Side-chain swaps in a nanobody against a Nocardia UspA domain-containing protein

The target was a UspA domain-containing protein from Nocardia, with the sequence: MGYQRIVVGTNGSESAQIAVAVAGELAAALDLDVTALSVWKEGGRKAGTDPAWADELTAAAAEILTAAGATRIHRSELPGTPGTVLLEVAASEPGTLLIIGGGSLGSSKARLLGSTANHVSHHSESDVVFTHKIPKRWTTVGLTTDGSDSSITAVRRGYDVAAALGARPFLVTAAKTDDAGAVTLAEVEGRADVADPDLFGHDVLTGVPAAEAICNAAWKYDLVVIGNRGMSGPARLLGSVANKVTHDIDTNLLLVNTTHP

The starting nanobody, numbered sequentially along its chain, was: QVQLVESGGGSVQPGESLRLSCQASGRISNLVSMAWYRQAPGKQRELVARITRDGFIKYGDSAWGRFTISRDNTRNTVYLQMTSLNVEDTAVYYCNGESTNSSRTVEIIEYWGRGTQVTVSS

In silico complex, binder last:
Amino acid sequence: MGYQRIVVGTNGSESAQIAVAVAGELAAALDLDVTALSVWKEGGRKAGTDPAWADELTAAAAEILTAAGATRIHRSELPGTPGTVLLEVAASEPGTLLIIGGGSLGSSKARLLGSTANHVSHHSESDVVFTHKIPKRWTTVGLTTDGSDSSITAVRRGYDVAAALGARPFLVTAAKTDDAGAVTLAEVEGRADVADPDLFGHDVLTGVPAAEAICNAAWKYDLVVIGNRGMSGPARLLGSVANKVTHDIDTNLLLVNTTHP
Amino acid sequence: QVQLVESGGGSVQPGESLRLSCQASGRISNLVSMAWYRQAPGKQRELVARITRDGFIKYGDSAWGRFTISRDNTRNTVYLQMTSLNVEDTAVYYCNGESTNSSRTVEIIEYWGRGTQVTVSS
Repeated sequence: MGYQRIVVGTNGSESAQIAVAVAGELAAALDLDVTALSVWKEGGRKAGTDPAWADELTAAAAEILTAAGATRIHRSELPGTPGTVLLEVAASEPGTLLIIGGGSLGSSKARLLGSTANHVSHHSESDVVFTHKIPKRWTTVGLTTDGSDSSITAVRRGYDVAAALGARPFLVTAAKTDDAGAVTLAEVEGRADVADPDLFGHDVLTGVPAAEAICNAAWKYDLVVIGNRGMSGPARLLGSVANKVTHDIDTNLLLVNTTHP
Repeated sequence: QVQLVESGGGSVQPGESLRLSCQASGRISNLVSMAWYRQAPGKQRELVARITRDGFIKYGDSAWGRFTISRDNTRNTVYLQMTSLNVEDTAVYYCNGESTNSSRTVEIIEYWGRGTQVTVSS
């Protein structure tokens, strides 16, 4: 049930360089092939957005991936619209983990024209990491849950990532009271079916709505994991908590597609 | 061709400090990262610290908080400042460098120095 490969988008921005570095560290930790993907537009709409420009970007990405510890590195340059191409490439093989810069940065200059990250968050059938920082050491991973079966799927996938990174997994829930949250986390811990559930830390968040609580706790974690509540069909909607966290969080975020393996 | 030459090793007492240097010669612009590894007797070689051409740093678990890696691109040199040394830091310390090619399936070339001995004993 593990990831089979990583695809990281790059448009040459600082945000993309962070994404590429994190992808290299995840590829090393999970022992996976990683593809650096750059998307260029046909025609001369912008100077330098052509195959040569894309080739230079994936060459630069390969250097970063190597330095981060990846050992099986591939480069791909494709024409099209960045968000569309990223989604198509990720969906072309099962078990793909897609990685892109957080916020409004994607593998192209879509920052100037729109948000590739937003498009991907709403439409990806693959799990996606949105990156914000390169940790000097992977220490802690926050696995958010509301106790639902779909959130437990995200907990299991996040546990495996934390274990590969050598980071401690924390079960994280937003609740009205500390006692209610503690009950939820105990139930999740009993149902997680992970290799070593005794490693879980617990973090009950209170006092504010769930998305704000999770974003306020981001400083504790090098990666936060959240389920997307399933996204299928042409009018997909990312869950409201996951959507707000994706837009607001100040740490690396793994968005898990809980309707597909 | 790249050659890596370490210096600065030696014997010290617990609590003391050492600074290791590694001089790269040859086509230094090809190195995407430089690193320090160490190997204690009977143990596997382990990463101590890695620094990229652009200054990104990764520390190994045993180095965290006590060691600092830095790189001087004008002198083609990487340094490891080691503080608060203890007997478990006794090892041969190796300089490592990596370069890549531009193929579609990337080939990674590693370069290794001969190592420098660090001994911490009372």

All structures and outcomes described here were computed by a model, and none was measured experimentally.

1. The first candidate combined S33→N, R53→K, K58→N and I108→L, and ranked far worse than its parent, the starting design. In the parent, binder S33 lay against target A67, binder R53 formed a salt bridge with target E63, and binder I108 rested on target T66 and T71, while binder K58 had no stable partner. The candidate could not be placed reliably, and no single swap could be blamed.

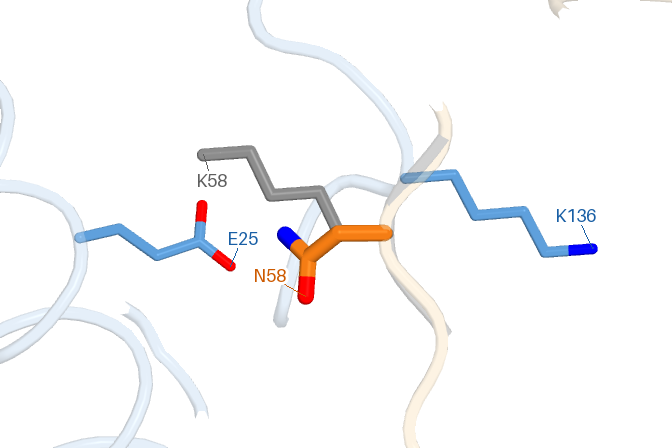
K58→N overlaid on the parent's pose near target E25 and K136, with the old side chain gray, the new one orange and target residues blue. These views use one predicted model apiece and draw its polar contacts as dashes; a bond that most other predictions lack is treated as absent in the text.

2. E98→L, in CDR3, was predicted to be tolerated, ranking about level with the parent, which was retained. Leucine lay against target T66 as glutamate had, suggesting that this contact did not need a charge. A salt bridge appeared between binder K58 and target E25, without a net benefit.

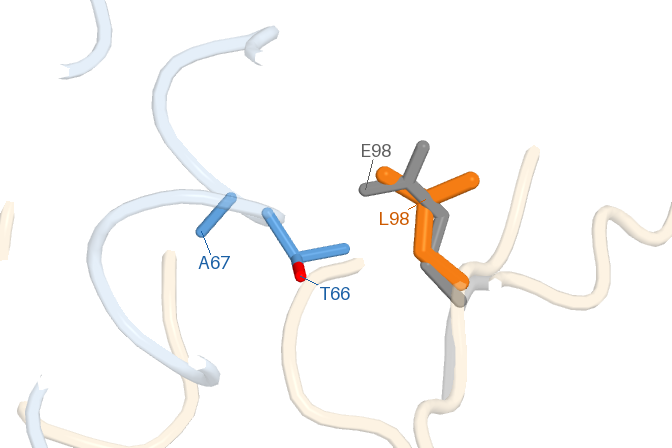
E98→L beside target T66 and A67.

3. S33→A, E98→L, I108→V and I109→L together outperformed the parent in silico and were carried forward. Binder A33 kept the contact with target A67, and the shorter V108 held target T66 but left T71. Binder L98 only grazed the target's helix, and position 109 still had no lasting contact. Elsewhere, binder V32 reached target A67 and binder K58 engaged target E25 and the P135 backbone, although CDR3 lost backbone hydrogen bonds to target I73 and R75. Since E98→L alone had been neutral, the gain presumably required at least one of the other swaps.

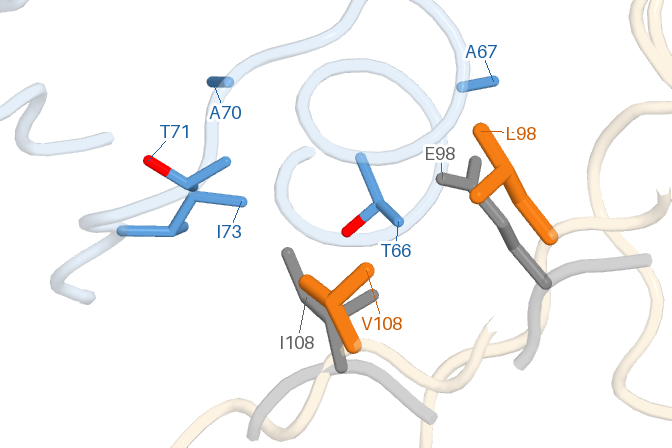
I108→V and E98→L with target T66, A67, A70, T71 and I73.

4. With R53→T in CDR2, the nanobody was predicted to bind more weakly, and the swap was dropped. Arginine had formed a salt bridge with target E63, whereas the short, neutral threonine found no steady partner. Reaching this acidic helix residue probably called for a long, positively charged side chain.

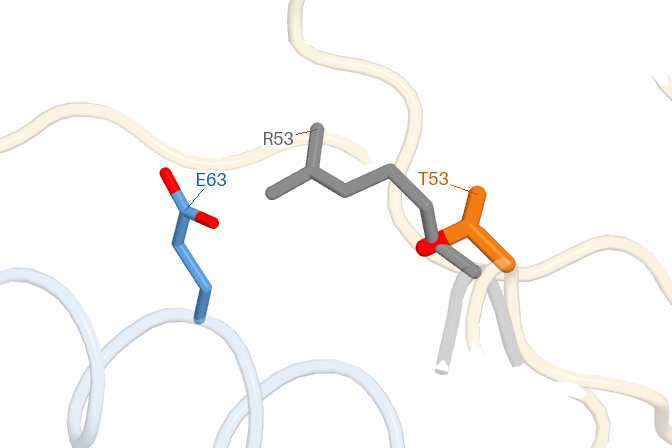
R53→T near target E63.

5. V32→P, in CDR1, ranked worse and was discarded. Valine had spanned target E63, T66 and A67, but proline touched only E63. Binder K58 also lost its hold on target P135 and K136. The CDR3 backbone bonds to the target's strand returned, apparently without offsetting the poorer coverage of the helix.

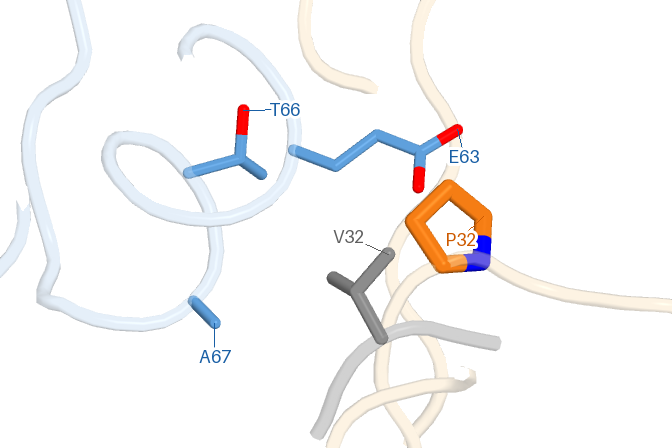
V32→P against target E63, T66 and A67.

6. R50→L, in CDR2, was predicted to be severely damaging, so the parent stood. Arginine had only brushed target A67 and A68, yet the leucine candidate had no dependable binding pose. Such light contacts did not explain so large a loss.

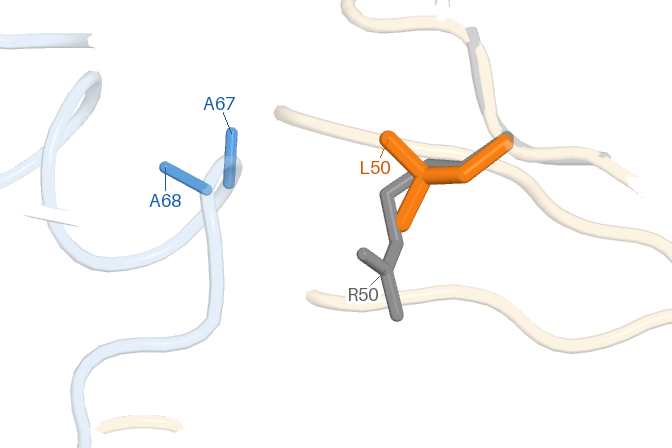
R50→L overlaid on the parent's pose near target A67 and A68.

7. T100→P, in CDR3, underperformed badly in silico and was not kept. Threonine had sat against target E63 and T66, and with proline the model settled on no convincing complex. Proline restricts the backbone and removes its amide hydrogen, which may have been awkward with the neighbouring loop residues unchanged.

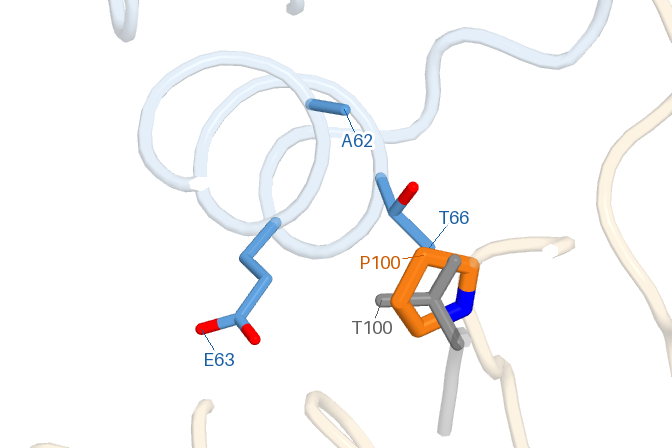
T100→P near target A62, E63 and T66.

8. T100→I ranked far worse, again leaving the parent in place. Isoleucine kept target E63 and T66 and added A62, and CDR3 gained hydrogen bonds to target H74 and R75. However, binder V32 left target A67, and binder Y59 lost its backbone hydrogen bond to target K136. The bulkier side chain may have shifted the nanobody at the expense of these more distant contacts.

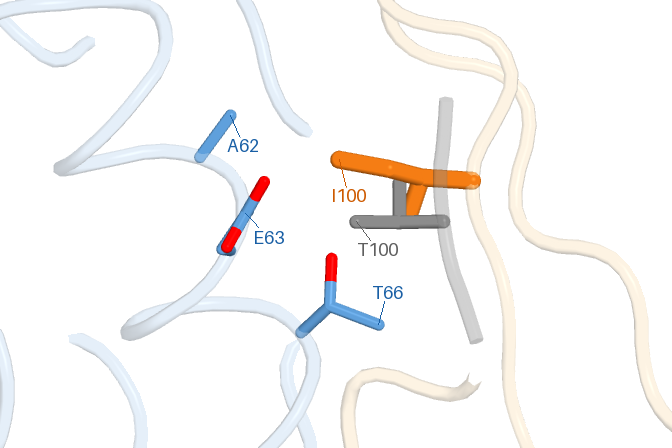
T100→I against target A62, E63 and T66.

9. The candidate carrying K58→N alone was predicted to bind much more weakly and was rejected. In the parent, this CDR2 lysine formed a salt bridge with target E25, donated a hydrogen bond to the target's P135 backbone and lay along K136. Asparagine, shorter and uncharged, yielded no trustworthy pose, suggesting that both reach and charge mattered.

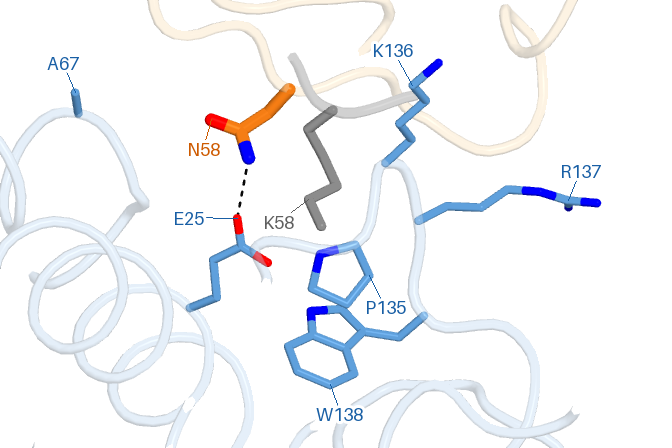
K58→N among target E25, A67 and P135 to W138.

10. T52→D, in CDR2, also ranked far worse and was set aside. Threonine had rested on target A67, and the aspartate candidate could not be positioned with confidence. A carboxylate facing alanine's methyl group would plausibly give up water without finding a polar partner.

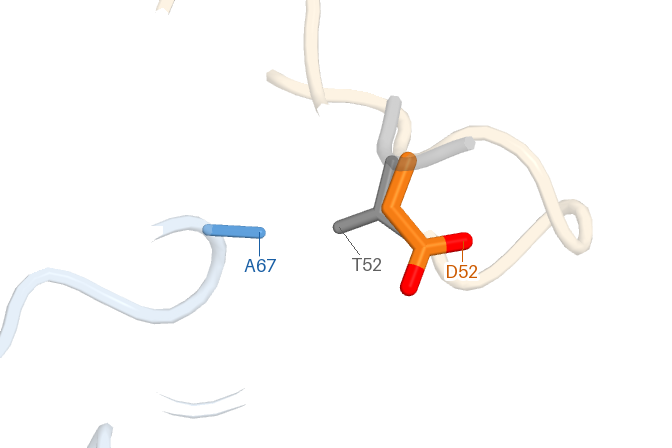
T52→D overlaid on the parent's pose beside target A67.

11. For Y59→Q, in CDR2, the prediction was strongly damaging, and the parent remained. Tyrosine had lain against target K136 and shared a backbone hydrogen bond with it, while glutamine scarcely reached it. Binder R50 gained a hold on target A67, but binder V32, K58 and T100 each lost packing. Because glutamine offers the same backbone groups, the aromatic ring probably helped to hold them in position.

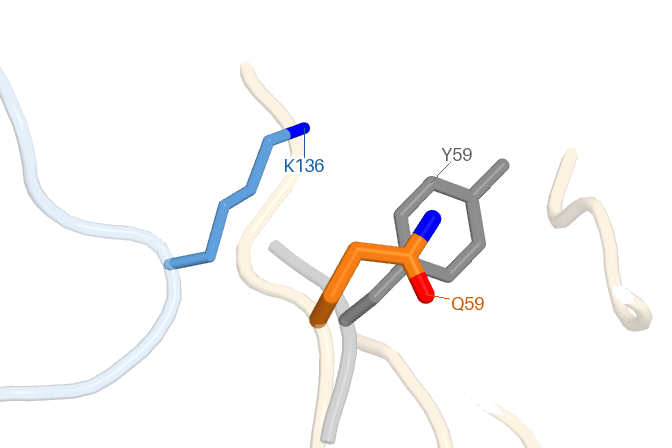
Y59→Q beside target K136, with the parent overlaid on the candidate's pose.

12. T100→P, N101→S and S103→G, all in CDR3, were together predicted to be advantageous, and this candidate became the parent. Binder P100 lay against target E63 and T66, S101 stayed free like the asparagine before it, and G103 preserved a backbone hydrogen bond to target R75. Binder R104 and V106 regained their backbone pairing with target R75 and I73. Proline alone had fared badly, so its effect depended on its neighbours. Glycine's flexibility may have let the loop accommodate the ring, although neither accompanying swap was tested separately.

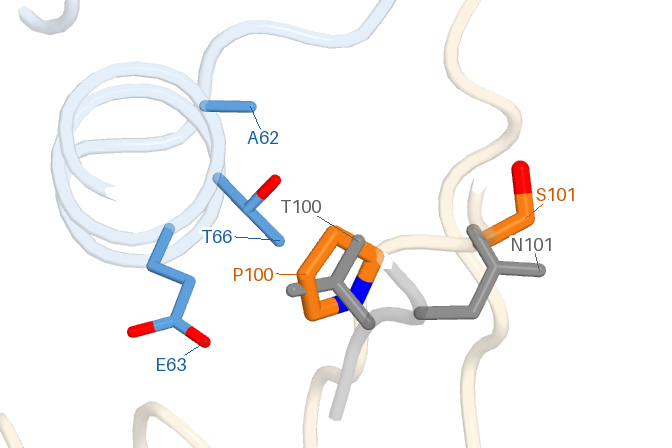
T100→P and N101→S near target A62, E63 and T66.

13. N30→D, R50→K, L98→Y and S99→T jointly underperformed in silico and were not adopted. Binder K50 gained hydrogen bonds to the target backbone at A67 and A68, and binder Y98 gained one at A67 while still covering T66. Position 99 stayed marginal, and binder D30 lost asparagine's faint contact with target E63, perhaps through charge repulsion. The backbone bond from binder Y59 to target K136 gave way to one from binder K58. The new hydrogen bonds thus brought no net gain, and the cost could not be traced to one swap.

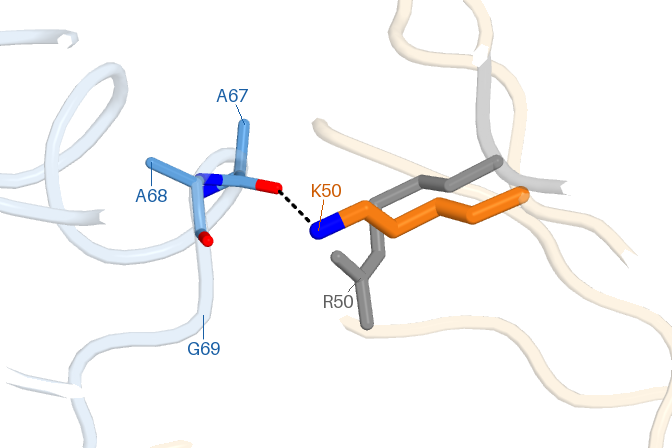
R50→K beside target A67, A68 and G69.

14. A candidate with N30→D, V32→S and L98→D ranked far worse and was abandoned. It had no reliable pose. In the parent, binder V32 covered target E63, T66 and A67, binder L98 met target T66, and binder N30 skimmed target E63. Removing nonpolar surface while adding negative charge near an acidic helix was a plausible combined cause.

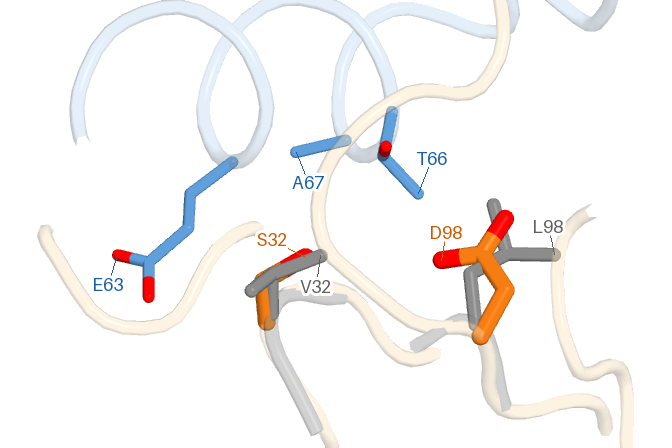
V32→S and L98→D overlaid on the parent's pose at target E63, T66 and A67.

15. R50→H, L98→T, G103→F and V106→L were together predicted to weaken binding greatly, so the parent was kept. No credible complex emerged. Binder R50 and L98 had bordered the target's helix, G103 had bonded to target R75, and V106 had paired with target I73 while lying against I73 and R75. Larger residues at 103 and 106 may have disturbed this fit along the strand, but their effects were not isolated.

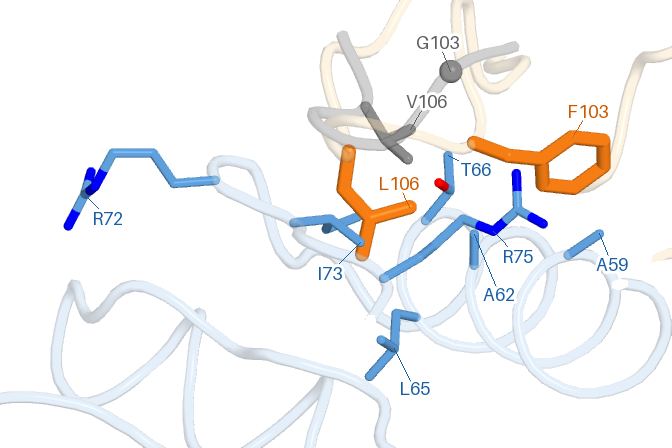
V106→L and G103→F overlaid on the parent's pose near target A62, T66, I73 and R75.

16. F56→V, in CDR2, was predicted to bind more tightly and was carried forward. Phenylalanine had pressed against target I134, which valine only just touched. The contacts did not account for the gain, though a large ring was evidently unnecessary beside this target loop.

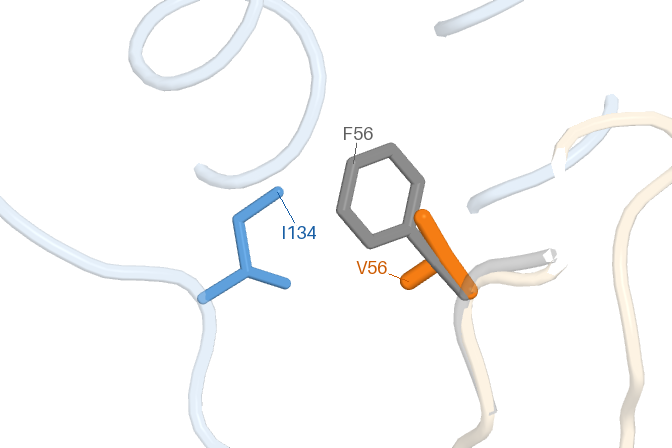
F56→V beside target I134.

17. T52→A ranked better and was retained. Alanine made lighter contact with target A67 than threonine had, while binder V56 now settled against target I134. Taken with the aspartate result, this suggested that a small, nonpolar residue suited the position, perhaps by letting CDR2 sit closer.

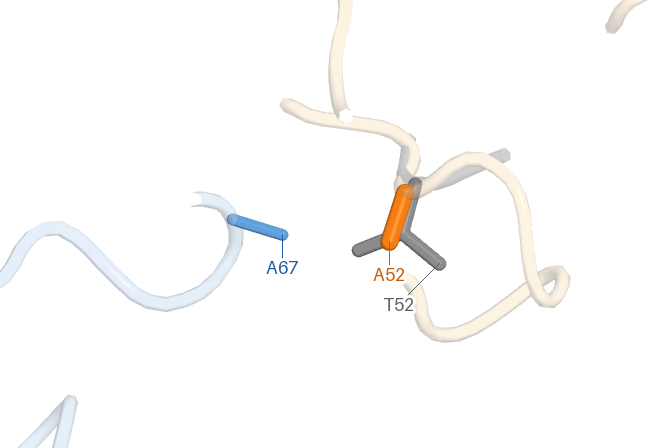
T52→A beside target A67.

Candidate 17 was the best design overall and ranked far better than the start, with a confidently predicted interface. It carried S33→A, T52→A, F56→V, E98→L, T100→P, N101→S, S103→G, I108→V and I109→L.

Its sequence was: QVQLVESGGGSVQPGESLRLSCQASGRISNLVAMAWYRQAPGKQRELVARIARDGVIKYGDSAWGRFTISRDNTRNTVYLQMTSLNVEDTAVYYCNGLSPSSGRTVEVLEYWGRGTQVTVSS

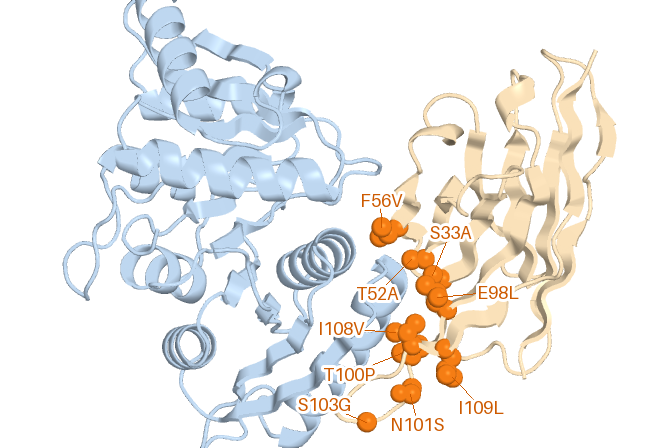
The final complex, with the target pale blue, the binder pale orange and side chains that differ from the start shown as orange spheres.

Against this target, the predictions favored compact, nonpolar cover of the helix around E63, T66 and A67, supplied by binder V32, A33, A52, L98, P100 and V108. They favored long, basic side chains at binder 53 and 58, facing target E63 and E25. Binder R104 also paired with target D55 and E77, although it was never varied.

At the target's loop from I134 to R137, the preferred residues were valine at binder 56 and tyrosine at 59, with the untested framework residues D61 and W64 meeting target R137. Along the target's strand, the best design used the backbones of binder G103, R104 and V106 to engage I73 and R75.

The predictions argued against shortening binder R53 or K58, replacing R50 with leucine or Y59 with glutamine, and introducing aspartate at 52, proline at 32 or isoleucine at 100. Proline at 100 was favored only alongside the swaps at 101 and 103.